The starting design is a 66-residue minibinder that lays two helices against a largely helical surface of its target, a UPF0302 domain-containing protein from Staphylococcus.

Target sequence: MFEVPINKDKQHFMDYLLFQYQFKSRITVWILNYLKANDSHVKFVKFVDEINPQHTTLEISVENSQQDAVRLTFNQNIYINTNKIFTLIVEDIDQLDIKIHFSHPDYRDTRLDFIILHQLFSHHVDESYIYDLKRIHLNSTTYQHLMHLLESQIDLSLRVKNPDAFKWYTHLLSVLKLRRYKFYEE

Starting design: SEEEEREYQAEKQELDTGKLILEDAIREIEESGNPTPEQLALAAFLKRELAQVQREIDELIRRAGR

In silico complex, binder last:
């Protein structure tokens, strides 16, 4: 299921975004290309569905969204000046969430859903990222593949005696089982 | 007019920012030590984008009588 390393998958996803969508501002296009160019920055980037107010977050908007073209939240301050946004990203960021505003709040991009899942499976992340599972679309086949993968990761964590991995994957399993009951029946 | 000046400064700021972003992205690739063929292709693409942005800046200045 996750056969490409996460940071390579994020770079592919940025290519997909630049191909699939027109963004309100050209600076979004330029920033995404900048992030792609530097592997060391890609590892700090997380694509998110829910905004965490405690995180540095770059909000970018597709052309027909009702949201601002680009907006950065950094140290709980909001920046809309494009030069200042770029300066902060280049010089001061060791954690960056990217929130994409699509044409409608209910719109789901399946490649984004896949990246959200891949990020959660790649290493234990801030607990708040699990909230993104709330809205992703899962079909029955994908859900079964995820359950088998989680069971395998839990077994591996026990064999290698990694308690942090065990706690993370068991928590993720519990969240997905609870979500499956609600959404699988719809 | 004041309206025209405001529009010029906004467009100029956007293009100047784009120029900085593209220059920094190209530098990151070329100074990486061992760029992959994919990274070199990206750098070549970004250089073409930078040239286009510079042409837009030059056209903006000419159009505004600067």
């Amino acid at each position: 299921m996750f056969e490409v390393p996460i940071n390579k998958d994020k770079q592919h996803f940025m290519d997909y975004l630049l191909f699939q969508y027109q963004f309100k501002s050209r600076i979004t296009v330029w920033i995404l290309n900048y992030l792609k160019a530097n592997d060391s920055h890609v590892k700090f980037v997380k694509f998110v569905d829910e905004i965490n107010p405690q995180h540095t977050t770059l909000e970018i908007s597709v052309e027909n969204s009702q949201q601002d073209a680009v907006r950065l939240t950094f140290n709980q301050n909001i920046y809309i000046n494009t030069n200042k946004i770029f300066t902060l990203i280049v010089e001061d960021i060791d954690q960056l969430d990217i929130k994409i505003h699509f044409s409608h709040p209910d719109y789901r991009d399946t490649r984004l859903d896949f990246i959200i899942l891949h990020q959660l499976f790649s290493h234990h992340v801030d607990e708040s990222y699990i909230y993104d599972l709330k809205r992703i679309h899962l079909n029955s086949t994908t859900y079964q593949h995820l359950m088998h993968l989680l069971e395998s990761q839990i077994d591996l964590s026990l064999r290698v005696k990694n308690p942090d991995a065990f706690k993370w994957y068991t928590h993720l399993l519990s969240v997905l089982k609870l979500r499956r009951y609600k959404f699988y029946e719809e | 007019s004041e309206e025209e000046e405001r529009e010029y400064q906004a467009e100029k700021q956007e293009l100047d920012t784009g120029k900085l972003i593209l220059e920094d992205a190209i530098r990151e690739i070329e100074e990486s030590g061992n760029p992959t063929p994919e990274q070199l292709a990206l750098a070549a693409f970004l250089k073409r984008e930078l040239a286009q942005v510079q042409r837009e800046i030059d056209e903006l200045i000419r159009r505004a009588g600067r």

The binder's first helix sets Ile21 into a hydrophobic patch formed by target Ile27, Trp30, Ile31 and Phe86, with binder Thr17 and Ala25 on either side. Its second helix runs past target Asn33, Lys36 and Ala37 and ties binder Glu56 to target Arg26. All structures and effects described here come from computational prediction rather than measurement, so real binding may differ.

## Design 1: Glu14Arg

Binder Glu14 only grazes target Ser25, Arg26, Ile27, Trp30 and Thr82. What happens when Glu14Arg reverses its charge?

Result: The mutation is predicted to be neutral. Arg14 hydrogen-bonds to target Asn83 and rests against Phe86, but the binder shifts, and its Ile21 and Leu22 leave target Trp30. Gains and losses seem to cancel, and the starting design remains the current lead.

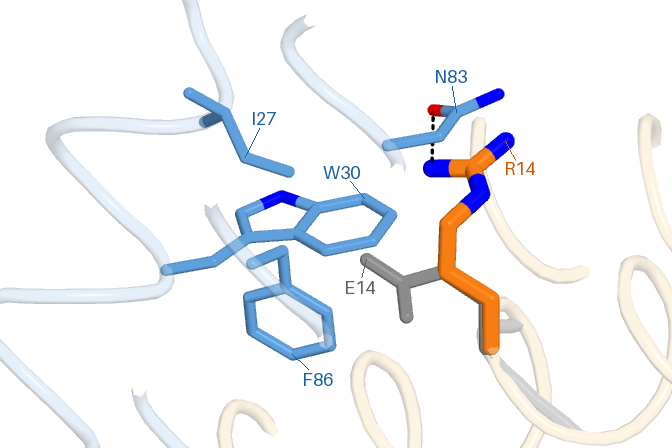
Glu14Arg near target Ile27, Trp30, Asn83 and Phe86, with the old binder overlaid on the new pose (old side chain gray, new orange, target blue). Here and below, any dashes link polar atoms that lie close in one sampled model; the description keeps to bonds found in a majority of the models.

## Design 2: Ala25Ser

Binder Ala25 lies against target Tyr34. How does the hydroxyl added by Ala25Ser fare there?

Result: It is predicted to be strongly deleterious, leaving no reliable binding pose. A hydroxyl in this close contact may lose its water without finding a partner, and serine also favors helices less than alanine.

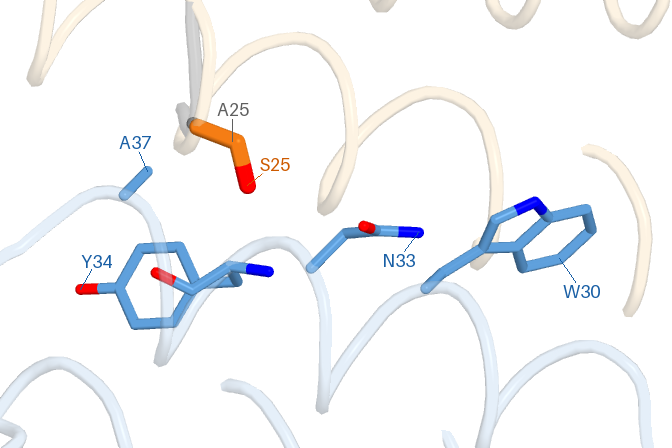
Ala25Ser overlaid on the earlier pose, with target Trp30, Asn33, Tyr34 and Ala37.

## Design 3: Thr17Ile

Binder Thr17 touches target Ile27 and Asn83. Does Thr17Ile, which keeps the branched shape but drops the hydroxyl, suit these neighbors?

Result: Isoleucine is predicted to be highly deleterious, and the complex can no longer be modelled with confidence. The site may need a small side chain with a polar group for target Asn83.

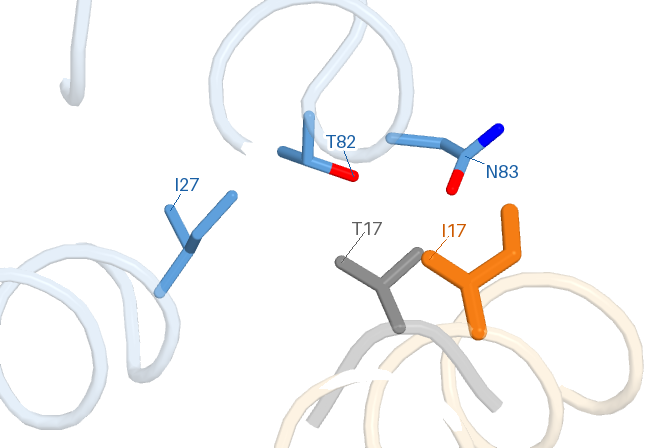
Thr17Ile beside target Ile27, Thr82 and Asn83.

## Design 4: Leu22Ser

Binder Leu22 leans on target Trp30. What follows when Leu22Ser makes it small and polar?

Result: This mutation is predicted to be beneficial, and the design becomes the current lead. Ser22 only brushes Trp30, while binder Ile21 gains contact with target Tyr34. Removing bulk may let the first helix settle more comfortably.

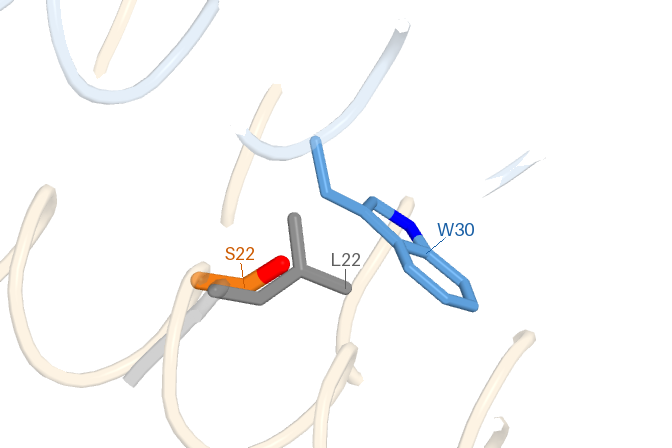
Leu22Ser next to target Trp30.

## Design 5: Positions 17, 20 and 21

In the current lead, binder Thr17 touches target Ile27 and hydrogen-bonds to Asn83, Leu20 meets Phe86, and Ile21 contacts Ile27, Trp30, Tyr34 and Phe86. What do Thr17Leu, Leu20Val and Ile21Ser do together?

Result: The combination is predicted to be severely deleterious, with no dependable pose. Stripping hydrophobic bulk from the center and removing the Thr17 hydroxyl are both plausible causes.

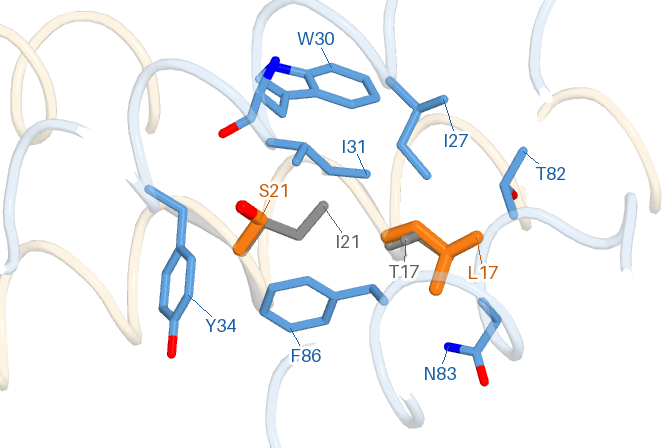
Ile21Ser and Thr17Leu overlaid on the earlier pose, with target Ile27, Trp30, Ile31, Tyr34, Thr82, Asn83 and Phe86.

## Design 6: Gln13Glu

Binder Gln13 sits at the rim, just within reach of target Asn81 and Asn83. Does the negative charge of Gln13Glu matter?

Result: The change is predicted to be beneficial and joins Leu22Ser in the current lead. Glu13 remains peripheral, so its own contacts do not explain the gain. Elsewhere, binder Glu28 hydrogen-bonds to target His41, Gln39 bonds to the backbone of target Ala37, and Glu49 forms a salt bridge with target Arg26.

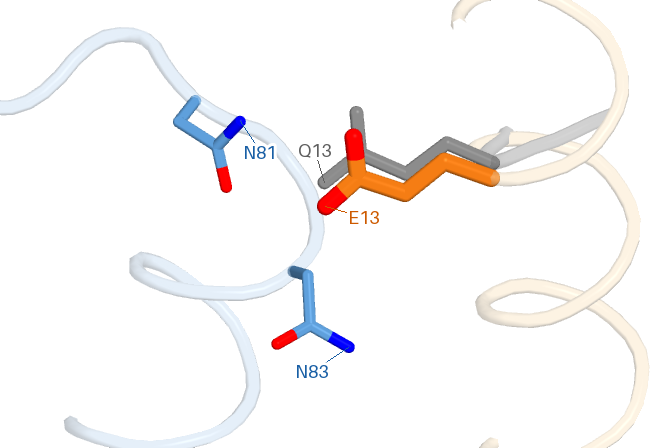
Gln13Glu near target Asn81 and Asn83.

## Design 7: Leu42Phe

On the second helix, binder Leu42 rests on target Lys36 and Ala37. How does the aromatic ring of Leu42Phe do here?

Result: On its own, it is predicted to be strongly deleterious, and no convincing pose emerges. The larger, stiffer side chain may be hard to seat in this version of the binder.

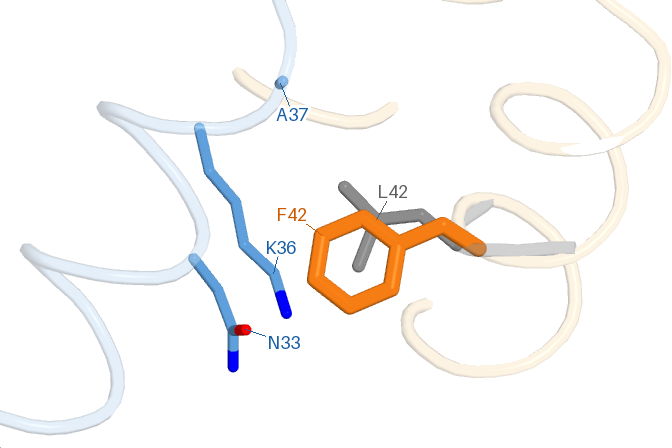
Leu42Phe overlaid on the earlier pose, with target Asn33, Lys36 and Ala37.

## Design 8: Positions 13, 38 and 56

Binder Glu13 skims target Asn81 and Asn83, Glu38 scarcely reaches Lys8, and Glu56 forms a salt bridge with Arg26. What is the effect of Glu13Asp, Glu38Leu and Glu56Tyr?

Result: Together they are predicted to be highly deleterious, leaving the binder's placement uncertain. Losing the charge that pairs with Arg26 is a likely contributor, though the other mutations may share the blame.

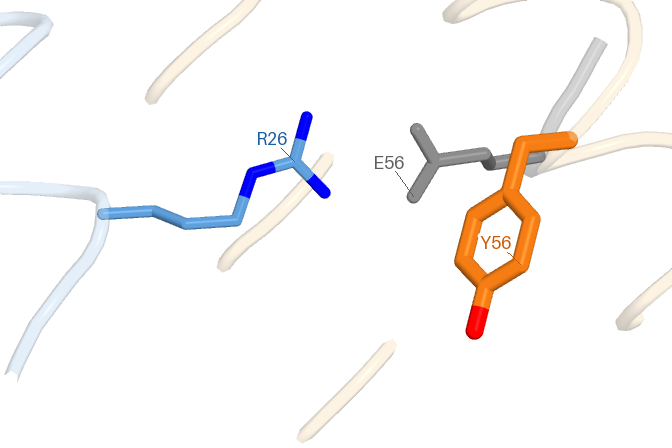
Glu56Tyr overlaid on the earlier pose, with target Arg26.

## Design 9: Positions 17, 28 and 38

Binder Thr17 hydrogen-bonds to target Asn83, Glu28 lies against and hydrogen-bonds to Tyr34 and His41, and Glu38 is marginally in touch with Lys8. Where do Thr17Arg, Glu28Ile and Glu38Gln take the design?

Result: No trustworthy pose remains, and the set is predicted to be severely deleterious. Arginine may crowd position 17, and isoleucine cannot make the side-chain hydrogen bonds of Glu28.

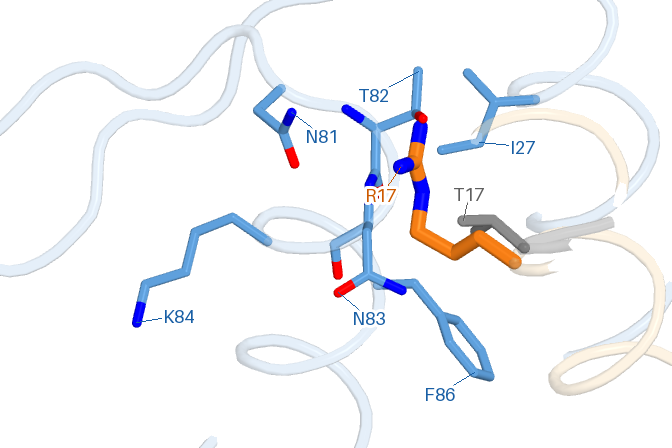
Thr17Arg overlaid on the earlier pose, with target Ile27, Asn81, Thr82, Asn83, Lys84 and Phe86.

## Design 10: Positions 24, 28 and 53

Binder Asp24 contacts target Tyr34 and Phe86, Glu28 bonds to Tyr34 and His41, and Val53 lightly touches Arg26 and Trp30. How do Asp24Asn, Glu28Gln and Val53Ala compare with the current lead?

Result: They are predicted to be deleterious, although the binder still docks. Asn24 keeps the same neighbors, Gln28 hydrogen-bonds to target Tyr34, Asn38 and His41, and Ala53 loses steady contact. The binder's Thr17 bond to Asn83 and Glu49 bridge to Arg26 disappear, perhaps outweighing new packing by Thr17 and Leu20.

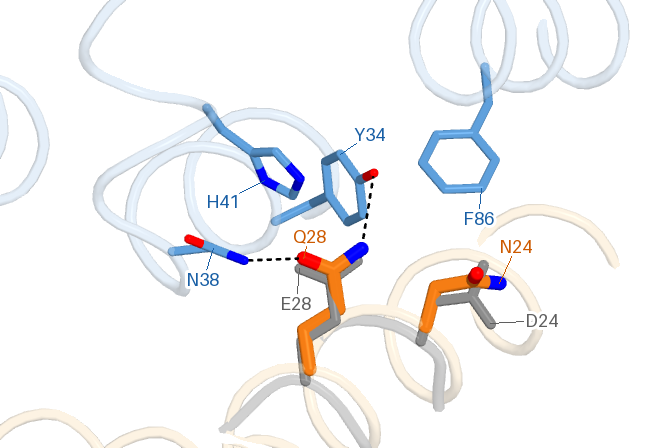
Glu28Gln and Asp24Asn with target Tyr34, Asn38, His41 and Phe86.

## Design 11: Glu56Gln

Binder Glu56 pairs with target Arg26. Glu56Gln keeps its size and removes its charge. Which property counts?

Result: The mutation is predicted to be strongly deleterious, with no credible pose. Since glutamine can still hydrogen-bond, the negative charge appears to be what matters.

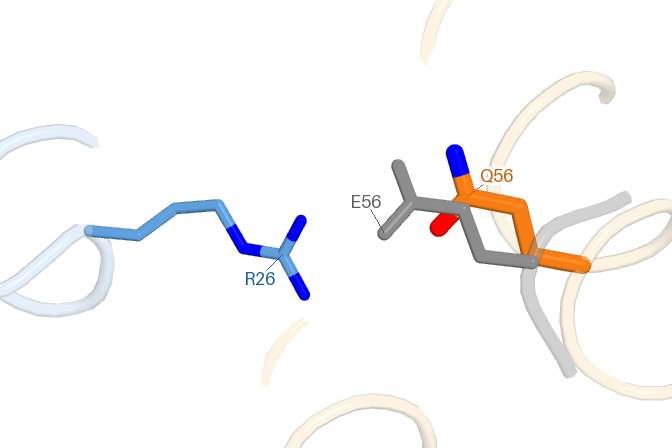
Glu56Gln beside target Arg26.

## Design 12: Glu28Phe

Binder Glu28 both touches and hydrogen-bonds to the rings of target Tyr34 and His41. What does a ring of its own, through Glu28Phe, bring?

Result: Phenylalanine is predicted to be highly deleterious, and the docking becomes unreliable. This site seems to want a polar tip, which aromatic packing cannot replace.

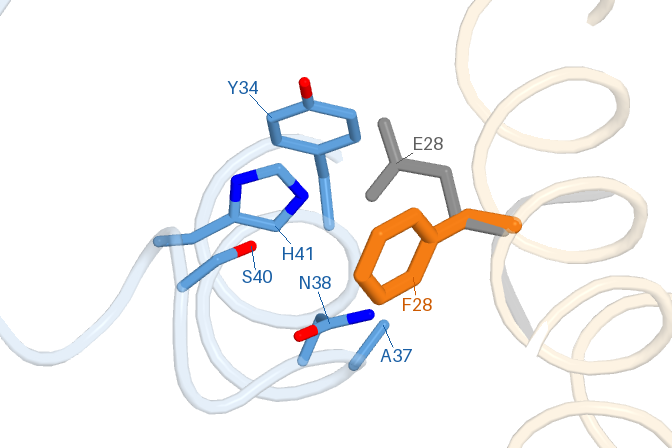
Glu28Phe overlaid on the earlier pose, with target Tyr34, Ala37, Asn38, Ser40 and His41.

## Design 13: Positions 21, 28 and 42

Binder Ile21 meets target Trp30, Tyr34 and Phe86, Glu28 bonds to Tyr34 and His41, and Leu42 touches Lys36 and Ala37. Ile21Leu, Glu28Asp and Leu42Ile each keep the chemical class. How much does shape matter?

Result: The trio is predicted to be severely deleterious, giving no well-defined pose. Altered branching may spoil the packing, or aspartate may fall short of its partners, but these effects cannot be separated.

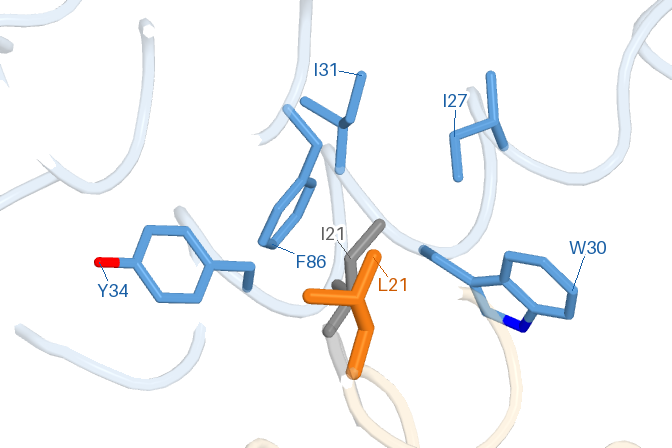
Ile21Leu among target Ile27, Trp30, Ile31, Tyr34 and Phe86.

## Design 14: Glu56Arg

Glu56Arg puts a positive charge where binder Glu56 bridges to target Arg26. How does the interface respond?

Result: The reversal is predicted to be strongly deleterious, and the binder finds no clear placement. Like charges probably repel, and, as with glutamine and tyrosine, the salt bridge cannot form.

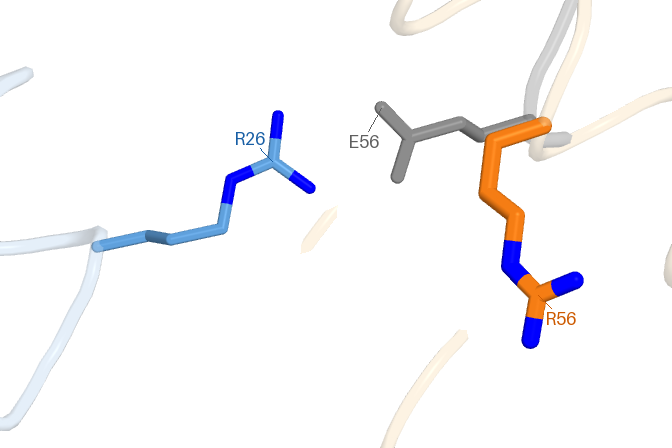
Glu56Arg overlaid on the earlier pose, with target Arg26.

## Design 15: Positions 24, 42 and 61

Binder Asp24 lies against target Tyr34 and Phe86, Leu42 rests on Lys36 and Ala37, and Ile61 has no consistent target contact. What comes of combining Asp24Tyr, Leu42Phe and Ile61Glu?

Result: This combination is predicted to be beneficial and becomes the current lead. Tyr24 keeps its neighbors and adds target Val90, Phe42 adds target Asn33, and Glu61 stays off the interface. Binder Thr17, Leu20 and Ile21 gain packing against target Ile27, Phe86 and Ile31, respectively, while the Gln39 and Glu49 interactions lapse.

Tyrosine plausibly suits this hydrophobic surface better than aspartate, but no mutation can be credited individually. Since Leu42Phe alone is predicted to be deleterious, its effect appears to depend on its companions.

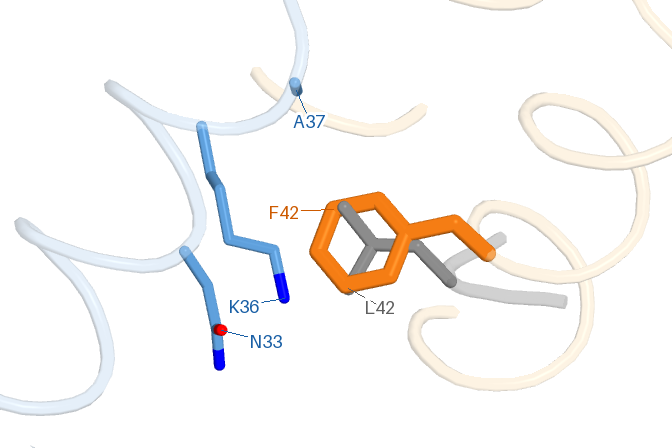
Leu42Phe against target Asn33, Lys36 and Ala37.

## What the target wants

The best design overall carries Gln13Glu, Leu22Ser, Asp24Tyr, Leu42Phe and Ile61Glu. It is predicted to be far better than the start, with a confidently modelled interface.

Final design: SEEEEREYQAEKEELDTGKLISEYAIREIEESGNPTPEQLAFAAFLKRELAQVQREIDELERRAGR

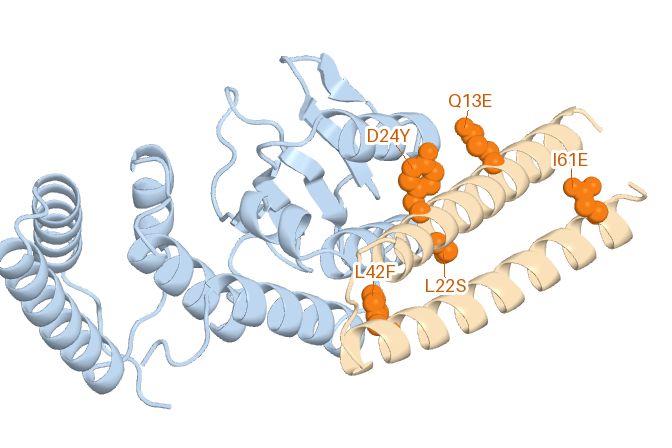
The final complex, with the target pale blue, the binder pale orange and the mutated side chains as orange spheres.

The predictions favor a hydrophobic center on the binder's first helix: Ile21 against target Ile27, Trp30, Ile31 and Phe86, supported by Leu20 and Tyr24. Around it they favor small residues, with Thr17 by target Asn83, Ser22 by Trp30 and Ala25 against Tyr34. On the second helix, Phe42 covers target Asn33, Lys36 and Ala37, though it is favored only alongside Tyr24 and Glu61.

At the edges, the predictions favor binder glutamates. Glu56 supplies a negative charge for target Arg26, Glu28 offers a long polar side chain to Tyr34, Asn38 and His41, and Glu13 hydrogen-bonds to Asn81 in the final model. They argue against removing the charge at 56, placing a nonpolar residue at 28, enlarging 17 or adding a hydroxyl at 25, and they suggest caution with any change to Ile21.